Side-chain replacements in a nanobody designed against a DsbD N-terminal domain-containing protein

Target, a bacterial thiol:disulfide interchange protein DsbD N-terminal domain-containing protein: MRPKPIPRLLLPLLLAPVLAWAGQVEILDVQARPGGAGRYRFDVTLRHADSGWDHYADKWQVLGPDDRVLGERILLHPHVDEQPFTRSLGGVAVPDGIPAVRIRAHDSVHGWARRQYRVELPR

Starting nanobody (VHH): EVQLVESGGGLVQPGRSLTLSCAASGSQSSNVHNGWYRQAPGKQRELVAAIFNGDEYLADSVKGRFTISRDNAKNSIYLQMNSLRPEDTALYYCARADNEFSYEDYWGQGTQVTVSS

Predicted structure:
Amino acid sequence: MRPKPIPRLLLPLLLAPVLAWAGQVEILDVQARPGGAGRYRFDVTLRHADSGWDHYADKWQVLGPDDRVLGERILLHPHVDEQPFTRSLGGVAVPDGIPAVRIRAHDSVHGWARRQYRVELPR
Amino acid sequence: EVQLVESGGGLVQPGRSLTLSCAASGSQSSNVHNGWYRQAPGKQRELVAAIFNGDEYLADSVKGRFTISRDNAKNSIYLQMNSLRPEDTALYYCARADNEFSYEDYWGQGTQVTVSS
Repeated sequence: MRPKPIPRLLLPLLLAPVLAWAGQVEILDVQARPGGAGRYRFDVTLRHADSGWDHYADKWQVLGPDDRVLGERILLHPHVDEQPFTRSLGGVAVPDGIPAVRIRAHDSVHGWARRQYRVELPR
Repeated sequence: EVQLVESGGGLVQPGRSLTLSCAASGSQSSNVHNGWYRQAPGKQRELVAAIFNGDEYLADSVKGRFTISRDNAKNSIYLQMNSLRPEDTALYYCARADNEFSYEDYWGQGTQVTVSS
């Protein structure tokens, strides 16, 4: 009686859909406050599975019309344990007559997250 | 409020060394992240080095040539730049994040480093 060979691998798992959104920065909240003279302060709350200097949320931007960058907030370090986290940018000059801006967030591996956050400007 | 002042920039020949200093005044917190960034004309500001509680990071472009250190007694950080190359020419900024007291970061005005024959 000869033993049969053990069957090999049974499942080729393609988990691509789960990995497709992993690592993108999420924008959870944006608060815009007027600072006078057409300038605004933005408090932006992000969530990202920061793992260290090799992979972390490293900046976000305030976008005006035609994706013009009105301001940029560089994030100075990984936030491995501080999640979600809020950082601010003040003194952002916004052109007269626009009712809203968009925030986009960036990480060091995947670049700009596809989802942007639209925020209406107070008065 | 924290103020950061960089010093030590200048014009040097390739292969030479410079030490940049960043003195902080105001807050005395020891639990802060410090970093050096640089910006060349027409380029985006890029991370060069960072330090937190003795943990150091160096960008790949400067590993083996640059060292970052902190002197807590002087509330200062340093960037030792050896074997300088023309590609290191930039305005160098010190930055500090004090997560316990503010959502905002602090930046110095920058010190120019020019590496040229």

The site combined target strand residues, including R41, R73, I74 and T86 to S88, with loops bearing W53, L76 and H77. In the starting complex, the nanobody's CDR3 made polar contacts along the strands, while framework residues Y37, R45 and W107 covered the hydrophobic patch of target I74 and L76. Binder L47, A50 and Y57 lay against target W53, and H33 of CDR1 against target H77.

All structures and binding effects described here were predicted by computation, and none was measured experimentally. Numbering is sequential along each chain and follows no antibody scheme. Residues belong to the nanobody unless marked as the target's.

1. F101P + D105A, both in CDR3, was predicted to strengthen binding relative to the starting design. D105 had formed a salt bridge with target R73; alanine gave this up but still touched target R73 and L76. Position 101 had no lasting contact before or after, although the neighboring S102 backbone gained a hydrogen bond to target R41. Proline may have restrained the loop, or alanine may have better suited the nearby leucine. Both replacements were carried forward.

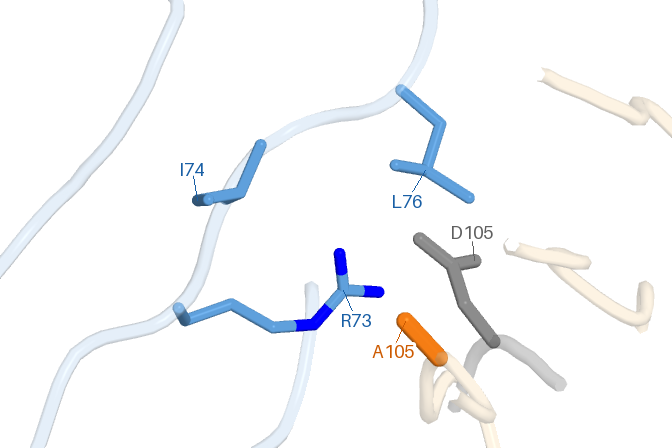
D105A beside target R73, I74 and L76, with the old side chain in gray, the new one in orange and target residues in blue. The close-ups each come from a single predicted structure, whose polar contacts are dashed; the text counts only contacts that most of the models share.

2. Y103A + E104H was strongly disfavored by the calculation against the best design so far. Position 103 lost its packing against target R87 and its main-chain hydrogen bonding with target S88. E104 had formed a salt bridge with target R41, whereas histidine only grazed target R73 and G90. Either loss could have loosened CDR3 from the strands.

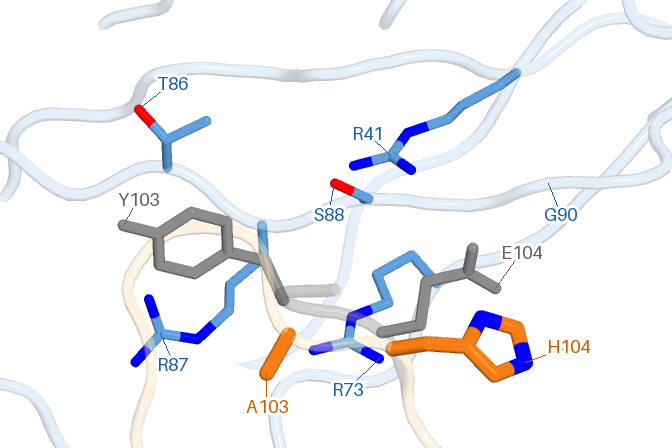
Y103A + E104H with target R41, R73, R87, S88 and G90.

3. Y103Q + A105W was expected to give a much weaker binder. Q103 lay against target R73 and I74 and no longer paired with target S88, while W105 contacted target I74 and L76. The nanobody shifted, separating H33 from target H77 and bringing D60 near the like-charged target D54. The indole may have been too large for the space that alanine had occupied.

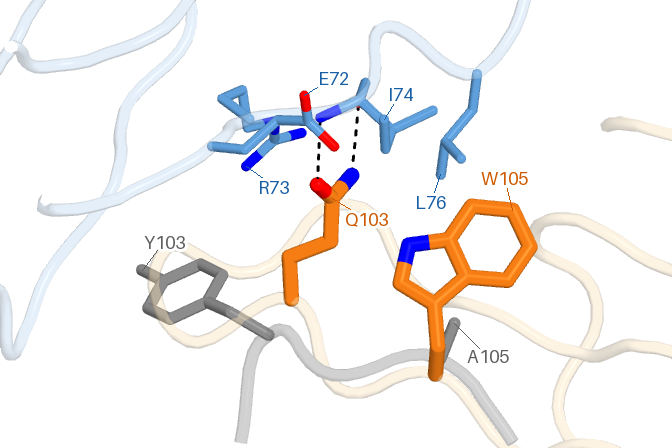
Y103Q + A105W near target E72, R73, I74 and L76, with the earlier binder superimposed on the new pose.

4. Y103S + E104D left predicted binding essentially unchanged and was not adopted. Serine gave up the tyrosine's contact with target R87 but preserved the backbone hydrogen bonds to target R73 and S88. D104 kept the salt bridge to target R41, added one to target R73 and bonded to the backbone of target G90. An aromatic ring at 103 thus appeared dispensable, at least beside this aspartate.

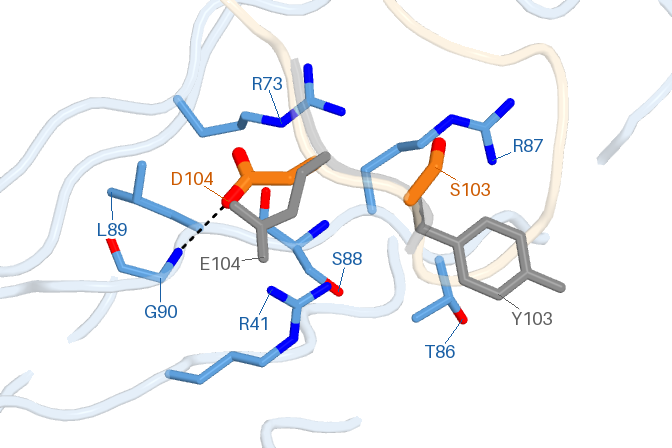
Y103S + E104D with target R41, R73 and T86 to G90.

5. P101Y + Y103S was predicted to weaken binding. Y101 made only glancing contact with target E82 and R87. This time S103 did not pair with target S88, and S102 lost its bond to target R41. Since serine had been tolerated in variant 4, the difference may have reflected the removal of proline or the absence of D104.

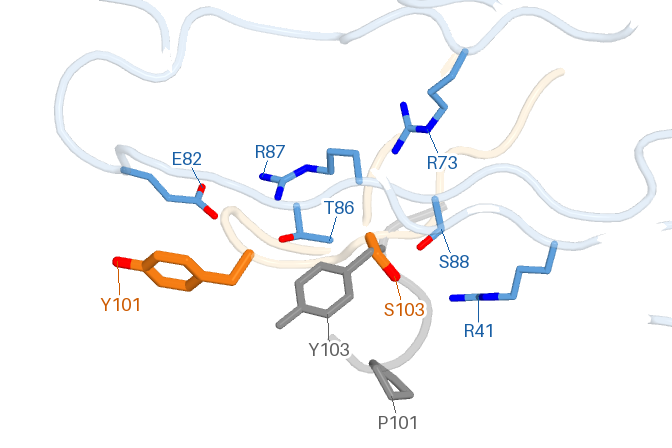
P101Y + Y103S with target R41, R73, E82, R87 and S88.

6. Y103Q + A105Q was heavily disfavored by the calculation. Q103 still rested against target R87, as tyrosine had, but its main chain no longer bonded to target S88. Q105 touched target R73 without the alanine's contact to target L76. Side-chain packing at 103 was apparently not enough to offset these losses.

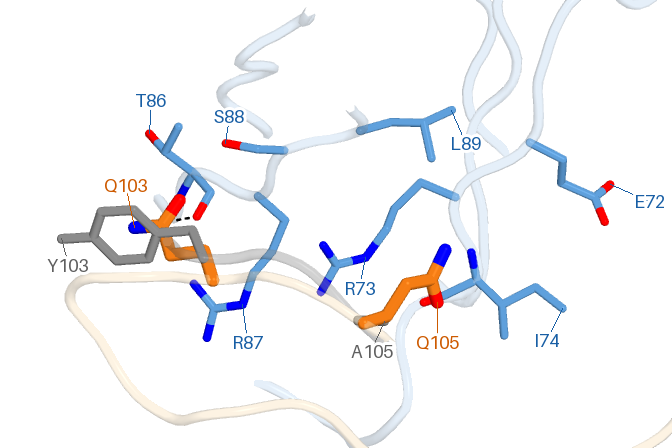
Y103Q + A105Q with target E72 to I74 and T86 to L89.

7. H33F + S102E was predicted to weaken binding greatly. Phenylalanine could not reproduce the histidine's hydrogen bond to target H77 and lay against target L76, which A95 and A97 ceased to touch. E102 formed a salt bridge with target R41 but also approached the acidic target D43, and Y103 lost its pairing with target S88. Repulsion and disturbed packing plausibly outweighed the new ion pair.

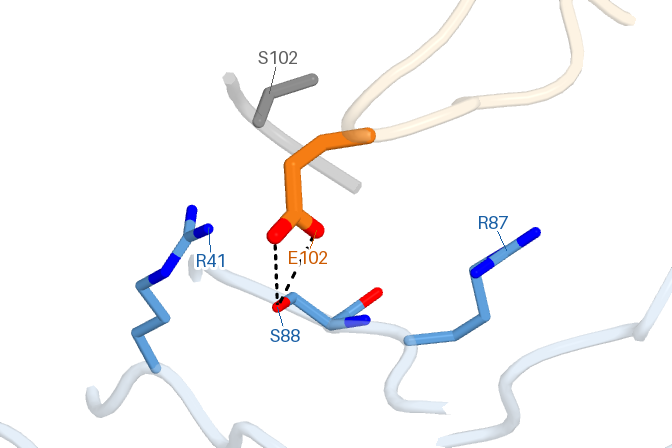
S102E with target R41, R87 and S88.

8. H33L + A97W was expected to produce a far weaker binder. L33 exchanged the histidine's contacts with target H77 for one with target L76, which W97 also touched, as alanine had. The nanobody moved, detaching Y37 from target I74 and L76 and breaking the hydrogen bond from Q44 to target K59. Crowding around target L76 was a likely cause.

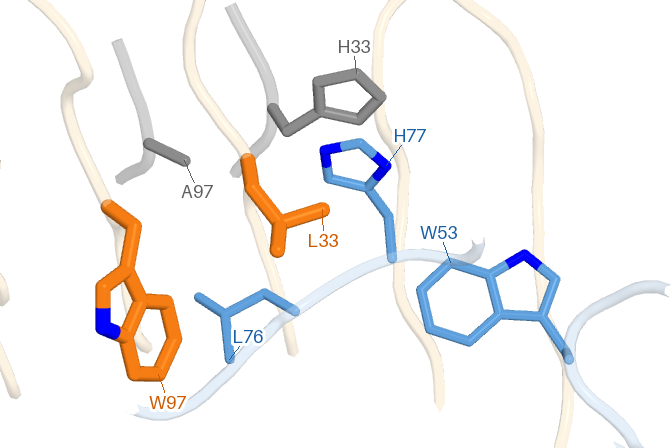
H33L + A97W with target W53, L76 and H77.

9. A95I + R96M, at the base of CDR3, was strongly disfavored by the calculation. Isoleucine maintained the alanine's contact with target L76, whereas methionine lost the arginine's marginal one. A97 also left target L76, and the hydrogen bonds from Q44 to target K59 and from S102 to target R41 disappeared. Added bulk at 95 or removal of the arginine may have altered how the loop sat.

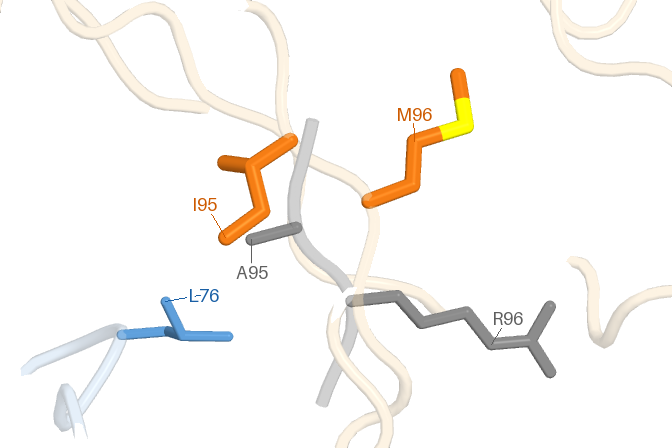
A95I + R96M beside target L76.

10. Y57H + Y103E was expected to yield a stronger binder. In CDR2, H57 stayed against target W53. E103 relinquished packing with target R87 but retained the backbone bonds to target R73 and S88. On either side, S102 gained main-chain pairing with target T86, and E104 bonded to the backbone of target G90. This suggested a closer fit along the strand, although the two replacements were not tested separately. Both entered the best design so far.

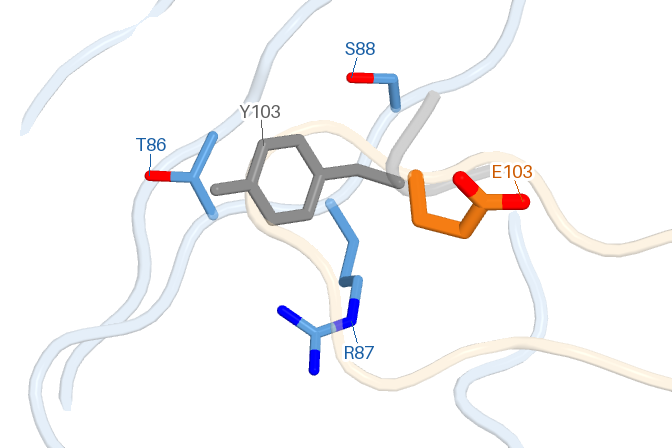
Y103E with target T86, R87 and S88.

11. A95V + S102W was predicted to weaken binding relative to that new design. V95 still touched target L76, and W102 kept the serine's backbone bonds while adding contacts with target D43 and T86. However, W107 lost contact with target L76, and E104 no longer lay against target R41. The branched valine may have interfered with neighboring hydrophobic packing.

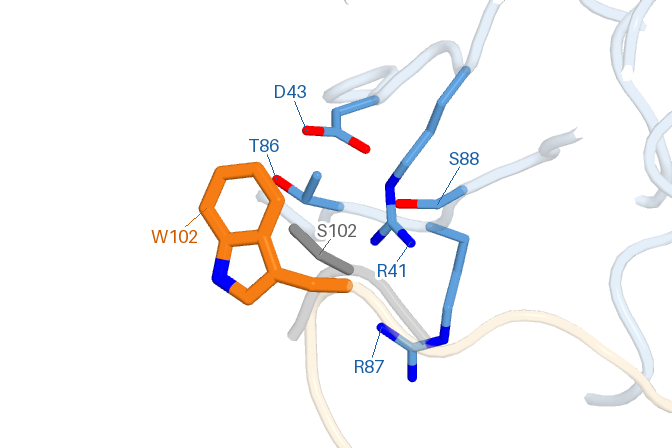
S102W with target R41, D43 and T86 to S88.

12. A50S + H57N, both in CDR2, was disfavored by the calculation. Both positions touched target W53 before and after, and only the packing of E104 against target R41 was lost, so the contacts explained little. Small polar groups may have been poorer partners for the indole than a methyl group and an aromatic ring.

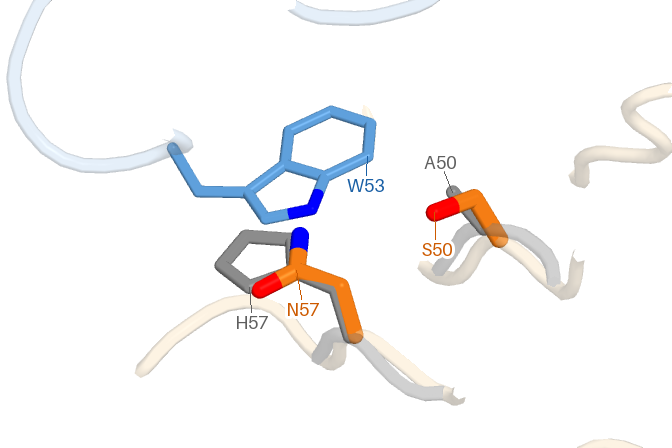
A50S + H57N beside target W53.

13. A95F + E104I was predicted to weaken binding sharply. F95 remained on target L76, with much more bulk than alanine. Isoleucine could form neither the glutamate's salt bridge to target R41 nor its hydrogen bond to target G90, and merely brushed target R73 and S88. As in variant 2, the result was consistent with a need for a carboxylate at 104, though F95 may have contributed.

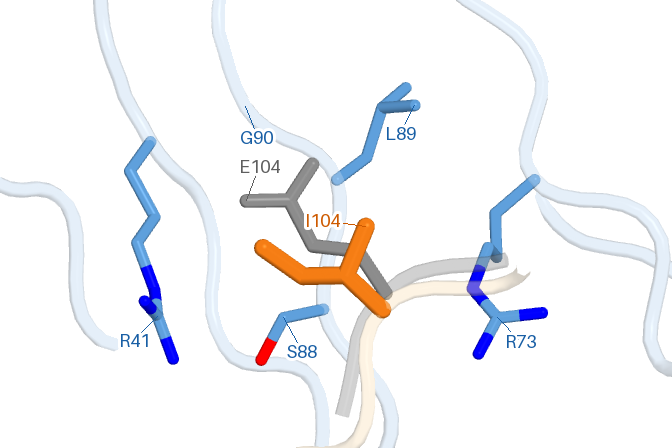
E104I with target R41, R73 and S88 to G90.

14. E103D + A105E was expected to give a much weaker binder. E105 formed a salt bridge with target R73 in place of the alanine's contact with target L76. D103 lost the pairing with target S88, S102 lost its bonds to target R41, T86 and S88, and E100 approached the like-charged target E82. The ion pair apparently could not compensate for the disrupted backbone network.

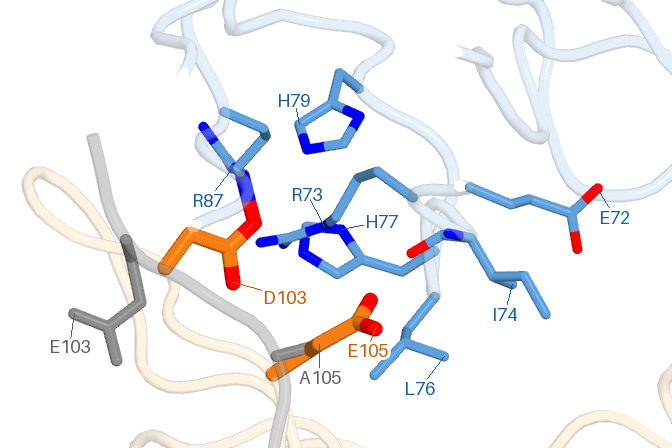
E103D + A105E with target E72, R73, L76, H77 and R87.

15. H33Y + H57V was disfavored by the calculation. Y33 spanned target W53, L76 and H77 but lacked the histidine's hydrogen bond, and A97 lost contact with target L76. V57 still touched target W53. The larger ring at 33 may have displaced A97, as phenylalanine may have done in variant 7, or valine may have covered the indole less well.

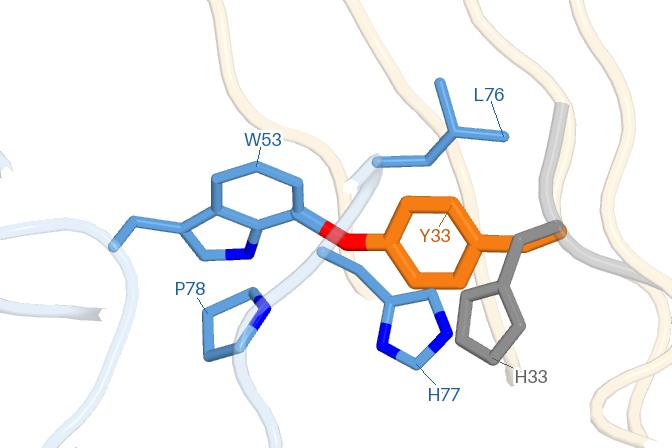
H33Y with target W53, L76, H77 and P78.

16. H33V + E103S was predicted to strengthen binding. Valine gave up the hydrogen bond to target H77 but nestled against both target L76 and H77, without dislodging A97. S103 preserved the backbone bonds to target R73 and S88. In addition, F52 reached target H77 and the E100 backbone bonded to target R87. A compact nonpolar residue seemed to suit position 33, and a charge at 103 seemed unnecessary. Both replacements were carried forward.

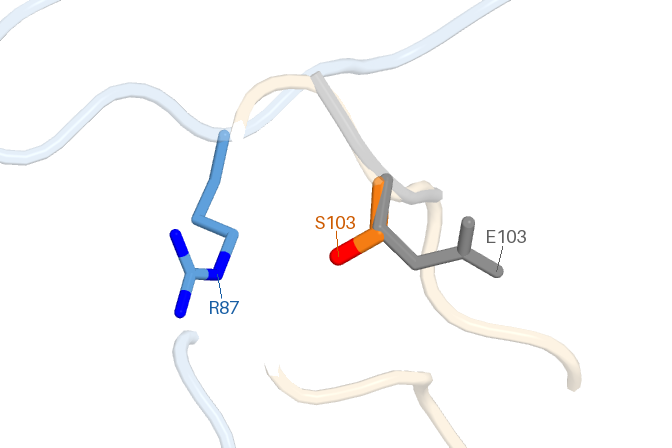
E103S beside target R87.

17. N99L + S102T made no appreciable difference to predicted binding and was not retained. Leucine traded the asparagine's hydrogen bonds to target H77 and R87 for packing against target H77, and E100 lost its bond to target R87. T102 kept the serine's backbone bonds and added contact with target T86. The new packing may have roughly balanced the polar losses.

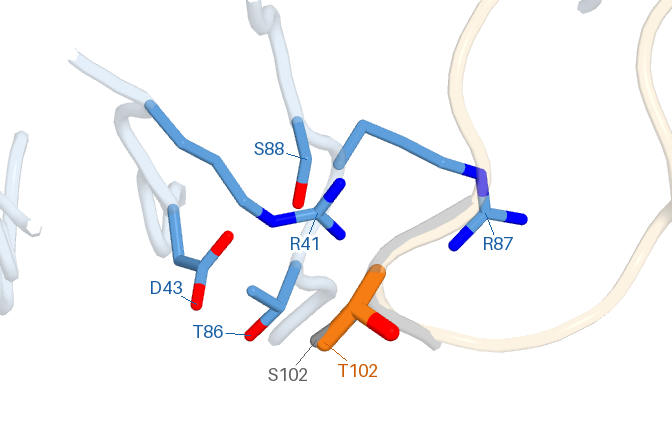
S102T with target R41, D43, T86, R87 and S88.

The best design overall was variant 16, which differed from the start by H33V + Y57H + F101P + Y103S + D105A. It was expected to be a much stronger binder than the starting nanobody, and its interface was predicted with confidence.

Final sequence: EVQLVESGGGLVQPGRSLTLSCAASGSQSSNVVNGWYRQAPGKQRELVAAIFNGDEHLADSVKGRFTISRDNAKNSIYLQMNSLRPEDTALYYCARADNEPSSEAYWGQGTQVTVSS

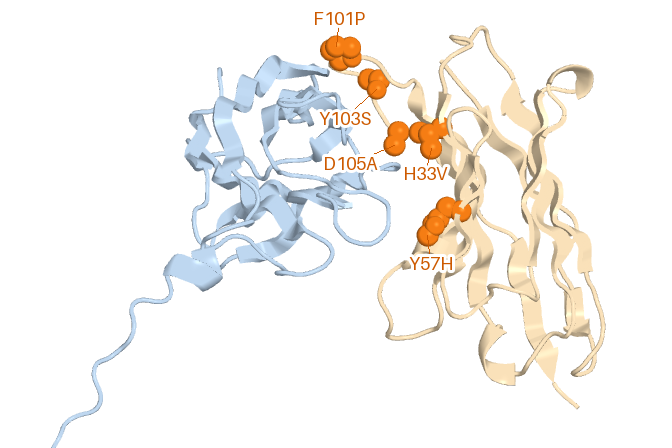
The whole final complex, with the target in pale blue, the nanobody in pale orange and side chains that differ from the start as orange spheres.

Because replacements were made in pairs, preferences at single positions remained inferences. Along the target strands, the predictions favored a CDR3 whose backbone at 102 and 103 paired with target T86 and S88; every variant that lost the pairing with target S88 was disfavored. Serine or glutamate at 103 and serine or threonine at 102 were compatible with this arrangement, with proline at 101. An acidic residue was preferred at 104, facing target R41.

Around target I74, L76 and H77, the predictions favored alanine at 95, 97 and 105 and a compact valine at 33, alongside the framework aromatics Y37 and W107. Against target W53, they favored alanine at 50 and a ring such as histidine at 57. They argued against added bulk near target L76, aromatic residues larger than histidine at 33, removal of the carboxylate at 104, and salt bridges at 102 or 105 gained at the expense of backbone pairing.